# Editing a minibinder against a MarR family protein

The target was a MarR family protein from Rhodobacterales.

Target sequence: MKRTEGQYVPLPYAQLKSPAWRSLSGAAVKLWLELHGRYNGGNNGRLTLSYAEAAEALGMGKASVQRAYKELMEHGFLALEKEGDWYSRRAHEWRLTTKPMDRARSREAATMDWRDWRSKSQEFRSEPLMDDGPVD

Starting binder sequence: GEEEEEEEEEGEPTLYIFWNKNGGLFPVPVPAPMLVPDEDMTREEARRRFRRELERKRREMSPDDFRIFKRIMRRVFERRLRRWERRRRRR

Backbone model:
Amino acid sequence: MKRTEGQYVPLPYAQLKSPAWRSLSGAAVKLWLELHGRYNGGNNGRLTLSYAEAAEALGMGKASVQRAYKELMEHGFLALEKEGDWYSRRAHEWRLTTKPMDRARSREAATMDWRDWRSKSQEFRSEPLMDDGPVD
Amino acid sequence: GEEEEEEEEEGEPTLYIFWNKNGGLFPVPVPAPMLVPDEDMTREEARRRFRRELERKRREMSPDDFRIFKRIMRRVFERRLRRWERRRRRR
Repeated sequence: MKRTEGQYVPLPYAQLKSPAWRSLSGAAVKLWLELHGRYNGGNNGRLTLSYAEAAEALGMGKASVQRAYKELMEHGFLALEKEGDWYSRRAHEWRLTTKPMDRARSREAATMDWRDWRSKSQEFRSEPLMDDGPVD
Repeated sequence: GEEEEEEEEEGEPTLYIFWNKNGGLFPVPVPAPMLVPDEDMTREEARRRFRRELERKRREMSPDDFRIFKRIMRRVFERRLRRWERRRRRR
């Protein structure tokens, strides 16, 4: 009822089959879908949905919502664009990494950060994972 | 340039998830050829394939869901067809 008929979200099979997606909990998947349902084509980077609002909308406890947000960020599906402020009661503003984002002069393509996510076990395979020496 | 889009394997489907009028969700796997013409196709051939694939999908969902699916996929297809034609002309 709150959704207009005709909204949709594409989920490419490359994403669906990715380690980043397959390791998400069901709660994280529900949250991702809810955020996509609130995306209107122009509001990426300004998406708001408090933990309490998400808990109510998704039928989940607040702790589950908090873990789901953490999962989405860690797996490269969500990025925090503007931190909320408790004193002003301003919610966090989120960016879906699977959608473009409007900037002042341009529209940036989706960053698709999930492509680069690797699990902890994959990070500790036989190869050294870090090449973090100073460039300068 | 025109290849900045990801290097996906051709033919990999995309799962399109739609909201129906009751707020529920219905997923539809959509193969890439339904929406993206082959390099050597004419516009007419691409439209014919799109219509054939659309008819196949009709048998997989309710009339109400199909009405939503059809409307959206026609819009998506025509947008991609225009983009594909622009790219061909520049080459």

All structures and binding outcomes described here were computed, and none was measured.

## Round 1: L15G and R71L

L15G with R71L came out far behind the starting sequence in the prediction and was discarded. Binder strand residue L15 had formed a backbone hydrogen bond with target L11 and rested against target L11 and Y13. R71, in the binder's second helix, had made a salt bridge with target E5. The variant could not be placed reliably, perhaps because glycine offers no side chain and loosens strands, while leucine cannot pair with a charge.

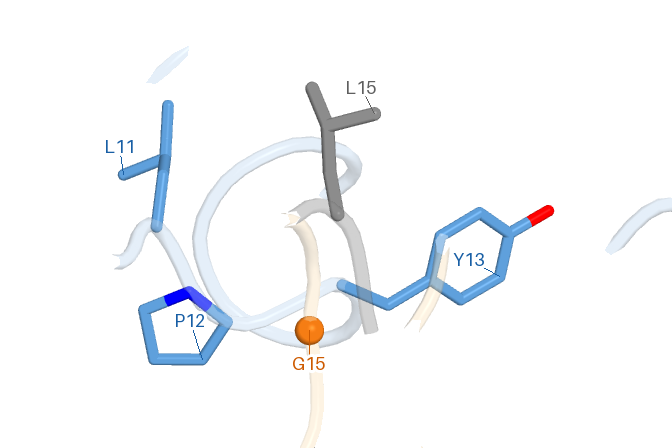
L15G beside target L11, P12 and Y13, with the old side chain gray, the new residue orange and target residues blue. The close-ups each come from a single predicted structure, whose polar contacts are dashed; some don't hold up in repeat predictions, and the text doesn't count them.

## Round 2: P13R and F18P

P13R and F18P fell far behind the parent sequence, still the starting design. Binder loop residue P13 had touched target Y13 and hydrogen-bonded to its backbone, while binder F18 lay against target Y8. No dependable binding mode emerged. Proline lacks a backbone NH and may have disrupted the strand, although neither edit was tested alone.

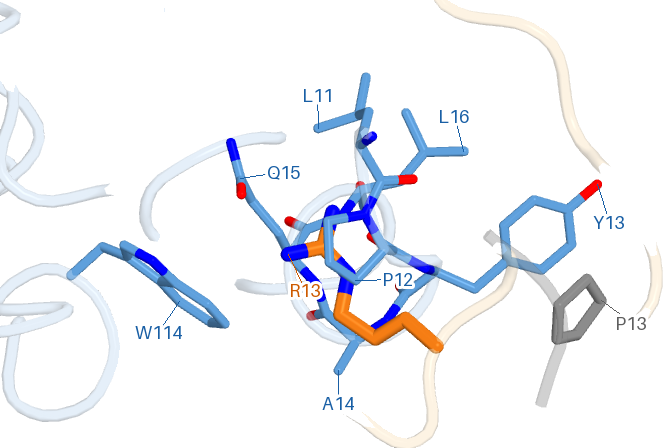
P13R overlaid on the parent pose near target P12, Y13 and A14.

## Round 3: E3S and I17L

E3S and I17L came out ahead in the prediction and entered the parent sequence. Binder loop position 3 had no steady contact before or after. In the strand, L17 kept isoleucine's backbone bond to target V9 and its packing against target V9 and L11.

The binder shifted, however: its L15 reached target L16, its I72 met target Q7, and its R71 hydrogen-bonded to that glutamine. Binder W19 lost its backbone bond to Q7, and binder R67 and I68 left target E5. Leucine's different branching may have allowed this reseating.

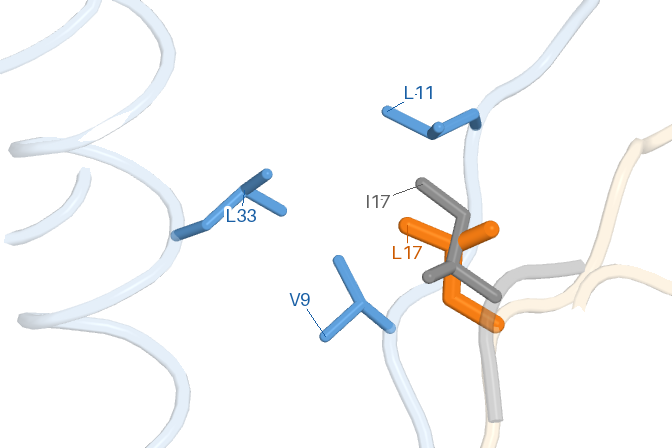
I17L beside target V9, L11 and L33.

## Round 4: L15E and V76A

With L15E and V76A, the design landed far behind, so the parent sequence stood. Binder L15 had nestled among target L11, Y13 and L16, and V76, in the second helix, had touched target Y8. The variant's placement was uncertain. Burying a charge in a hydrophobic patch was probably costly, and alanine offers less packing surface than valine.

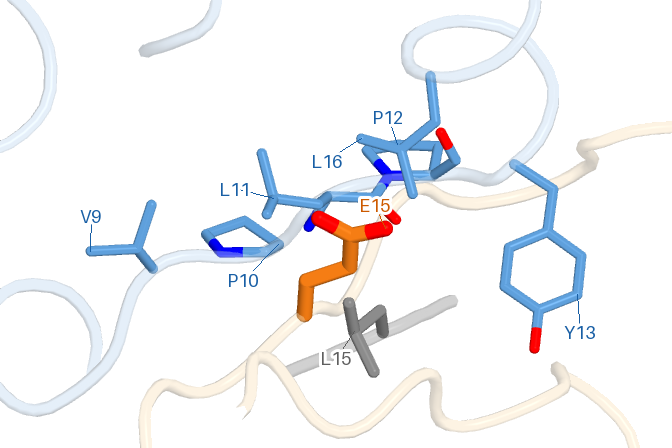
L15E overlaid on the parent pose near target L11, Y13 and L16.

## Round 5: S3E, E7G and R74K

The prediction put S3E, E7G and R74K behind the parent sequence, and they were dropped. Binder loop positions 3 and 7, previously free, now grazed target R107 and M112 respectively, while helix position 74 stayed clear. As the binder shifted, its W19 regained the backbone bond to target Q7, but its L17 left target V9 and its R71 released Q7. Those losses may have outweighed the gain.

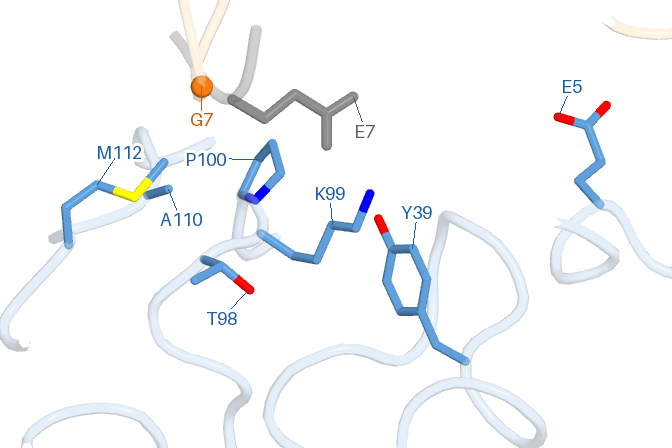
E7G with nearby target residues, including P100, A110 and M112.

## Round 6: E6G, D38S and D40N

E6G, D38S and D40N moved the design ahead in the prediction and became part of the parent sequence. None of these binder loop positions held a steady target contact before or after, so contacts did not explain the gain. Each edit removed a negative charge, which may have altered overall electrostatics.

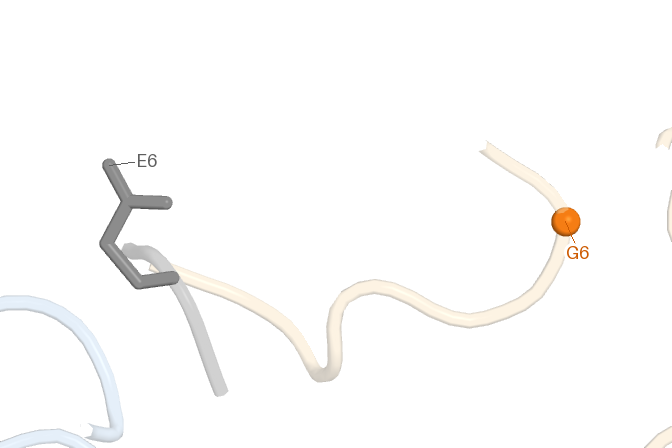
E6G with the old binder overlaid on the new pose and no target residue close enough to draw.

## Round 7: S3E and L17I

The reversions S3E and L17I came out far behind and were not kept. Binder position 3 remained away from the target. I17 retained the backbone bond and packing with target V9 but lost target L11. In the shifted pose, binder L15 traded target L16 for Y13, binder Y16 gained target P10, and binder W19 and R71 lost target H36 and Q7 respectively. This supported the round 3 pair without separating its members.

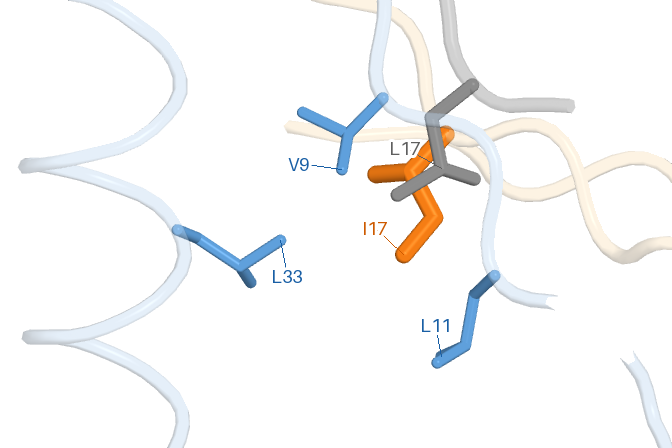
L17I beside target V9, L11 and L33.

## Round 8: P13L, Y16F and R75Y

P13L, Y16F and R75Y finished about level with the parent sequence, which was retained. Binder L13 preserved proline's contacts with target Y13, and strand residue F16 touched target P10 as well as Y8. In the second helix, R75 had only brushed target T4 and Q7, whereas Y75 lay against target T4 and E5 and hydrogen-bonded to E5. Binder I72 also reached T4. The added contacts brought no net predicted benefit.

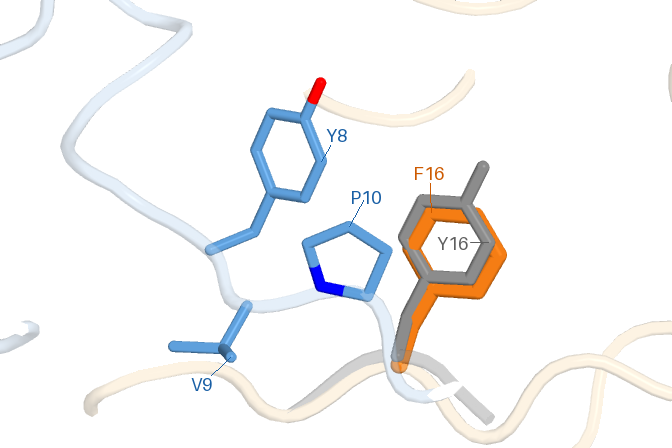
Y16F beside target Y8, V9 and P10.

## Round 9: E2L, E4D and R79T

E2L, E4D and R79T left the prediction essentially unchanged and were not adopted. Binder loop position 2 stayed clear of the target, and position 4 lost a faint contact with target M112. In the second helix, T79 gave up arginine's packing and salt bridge with target E5, suggesting that this charge pair was dispensable.

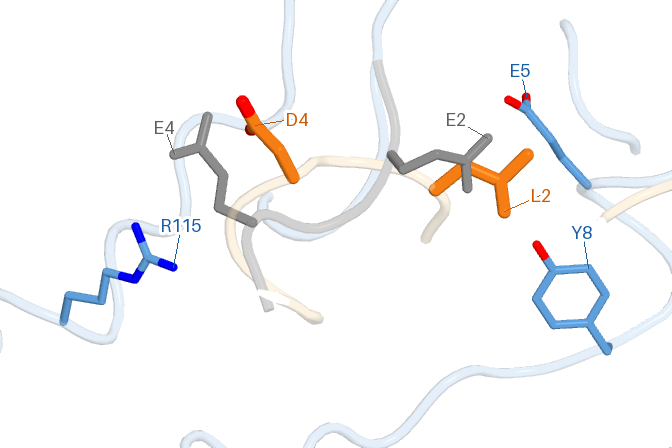
E2L and E4D with target E5, Y8 and R115.

## Round 10: L15V, V76L and R79H

The combination of L15V, V76L and R79H trailed far behind and was rejected. Binder V15 kept the backbone bond to target L11 but no longer packed against target L11 or L16. Binder L76 still met target Y8, H79 lost target E5, and binder Y16 gained target P10. Since losing the E5 salt bridge had been tolerated in round 9, valine's shorter reach was a plausible cause.

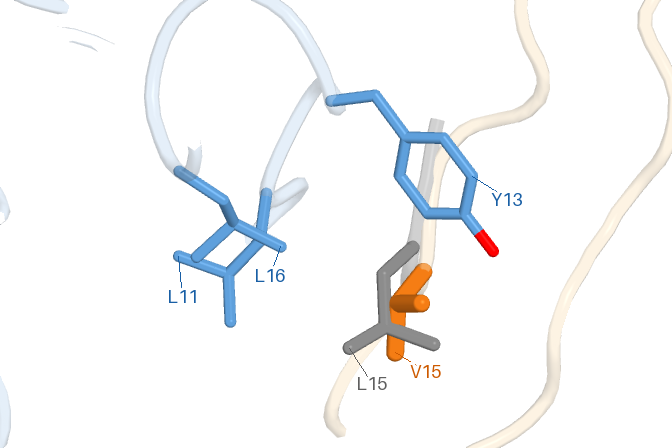
L15V beside target L11, Y13 and L16.

## Round 11: W19F and R71K

W19F and R71K came out far behind in the prediction, leaving the parent sequence in place. Binder strand residue W19 had spanned target Q7, Y8, V9, H36 and G37, and binder R71 had hydrogen-bonded to Q7. No reliable complex was obtained. Phenylalanine may have been too small for that surface, and lysine may not have reproduced arginine's bond.

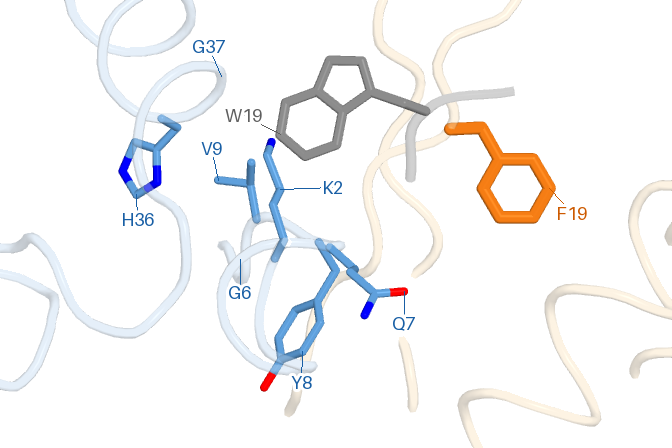
W19F overlaid on the parent pose near target Q7, Y8, V9, H36 and G37.

## Round 12: E9I, L15I and W19Y

A variant carrying E9I, L15I and W19Y ended far behind and was set aside. Binder loop residue E9 had no steady partner, but L15 had covered target L11 and L16, and W19 had bridged target Q7–V9 and H36–G37. The new pose was uncertain. Reshaping both hydrophobic side chains probably spoiled the fit.

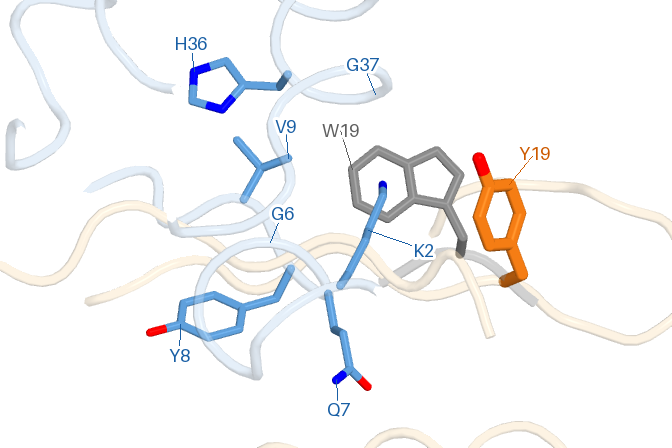
W19Y overlaid on the parent pose near target Q7, V9 and H36.

## Round 13: E4D and E12N

E4D and E12N fell behind the parent sequence and were discarded. Binder loop position 4 exchanged a marginal contact with target M112 for one with target E5. Loop position 12 stopped skimming target Y13, A14 and K17. Losing a weak attraction between glutamate and K17 may have mattered, but such faint contacts explained little.

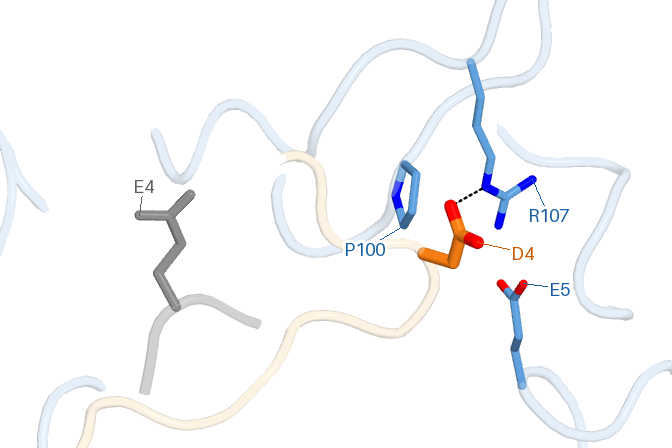
E4D near target E5, P100 and R107, with the old binder overlaid on the new pose.

## Round 14: L17I, R51E and R71K

The prediction placed L17I, R51E and R71K far behind, and none was kept. Binder I17 held its backbone bond to target V9 but packed only against target L11. Binder K71 lost the bond to target Q7, and position 51, in the first helix, remained out of contact. As in round 7, binder L15 swapped target L16 for Y13 and binder W19 left target H36, implicating the shared L17I edit.

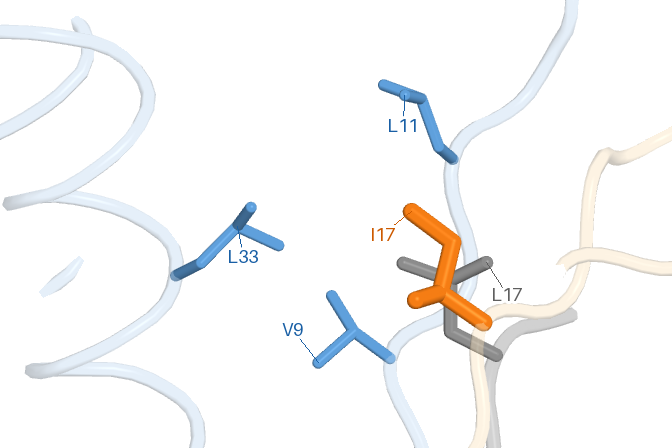
L17I with target V9, L11 and L33.

## Round 15: Y16R and W19F

Y16R together with W19F finished far behind and was dropped. Binder Y16 had leaned on target Y8, and W19 had reached from target Q7–V9 to H36–G37. The variant had no trustworthy placement. A smaller ring at position 19 was again suspect, though losing the aromatic ring at 16 could have contributed.

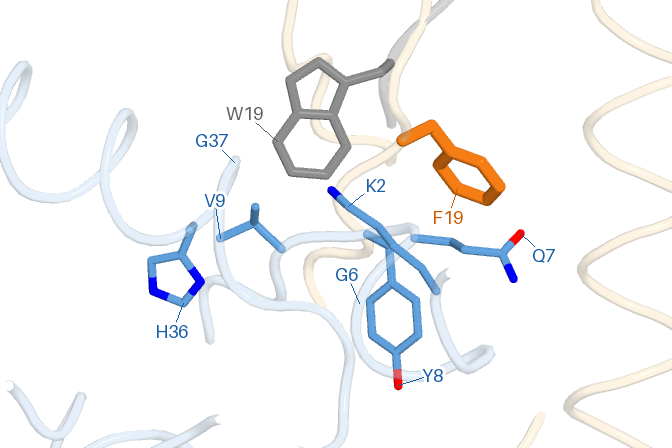
W19F overlaid on the parent pose near target Y8, H36 and G37.

## Round 16: S38D and V76I

With S38D and V76I, the design came out behind, and the parent sequence stood. Binder loop position 38 still had no steady contact, and I76 touched target Y8 as valine had. Elsewhere, binder W19 lost target H36. Either the added bulk or the restored negative charge could have been responsible.

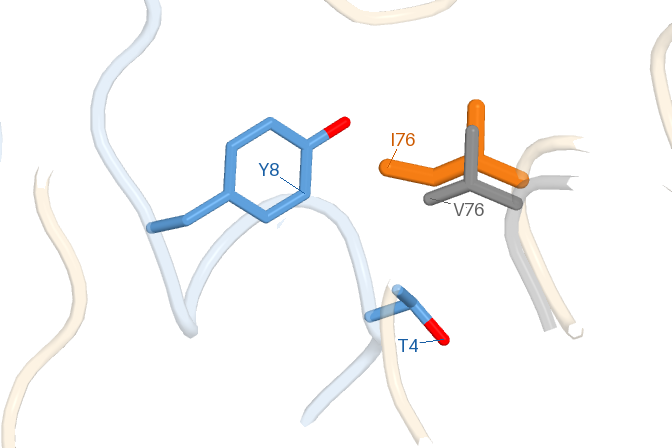
V76I beside target T4 and Y8.

## Round 17: P13D, W19I and V76M

P13D, W19I and V76M lagged far behind in the prediction and were not carried forward. Binder P13 had engaged target Y13, V76 had met target Y8, and W19 had covered target Q7–V9 and H36–G37. The complex could not be modelled with confidence. Isoleucine probably could not replace tryptophan's broad ring, although the other edits may have added to the loss.

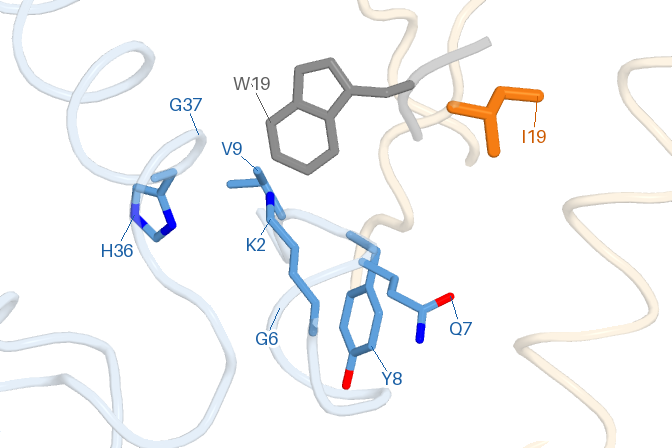
W19I overlaid on the parent pose near target Q7, V9 and H36.

## The final design and the target's preferences

The best design came from round 6 and carried E3S, E6G, I17L, D38S and D40N. It came out far ahead of the start in the prediction, with a confidently modelled interface.

Final binder sequence: GESEEGEEEEGEPTLYLFWNKNGGLFPVPVPAPMLVPSENMTREEARRRFRRELERKRREMSPDDFRIFKRIMRRVFERRLRRWERRRRRR

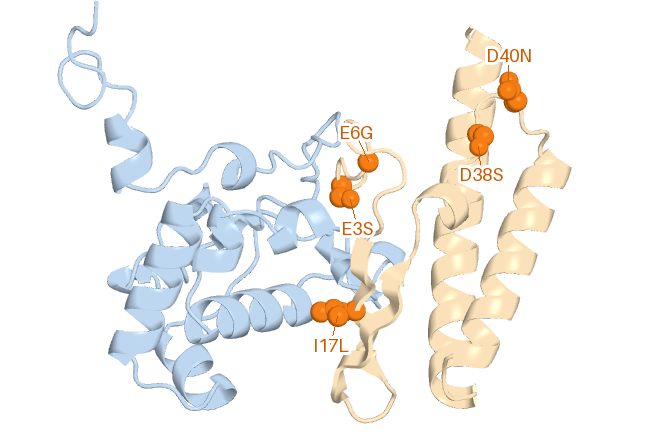
The final complex, with the target pale blue, the binder pale orange and side chains that differ from the start as orange spheres.

The predictions favored a binder segment, positions 13–19, that paired its backbone with target Y13, L11 and V9. Its preferred side chains were leucine at 15 against target L11 and L16, leucine at 17 against target V9 and L11, and tryptophan at 19 across target Q7–V9 and H36–G37. Binder T14 covered target P10–P12, the binder's aromatic Y16 and F18 and aliphatic I72 and V76 gathered around target Y8, and its R71 hydrogen-bonded to target Q7.

Binder positions 13, 16, 75 and 79 tolerated some changes, and less acidic loops were favored for reasons the contacts did not reveal. Although every edit was tested alongside others, the predictions argued against small, charged or β-branched residues at binder position 15, isoleucine at 17, proline within the strand, lysine or leucine at 71, and smaller replacements for W19.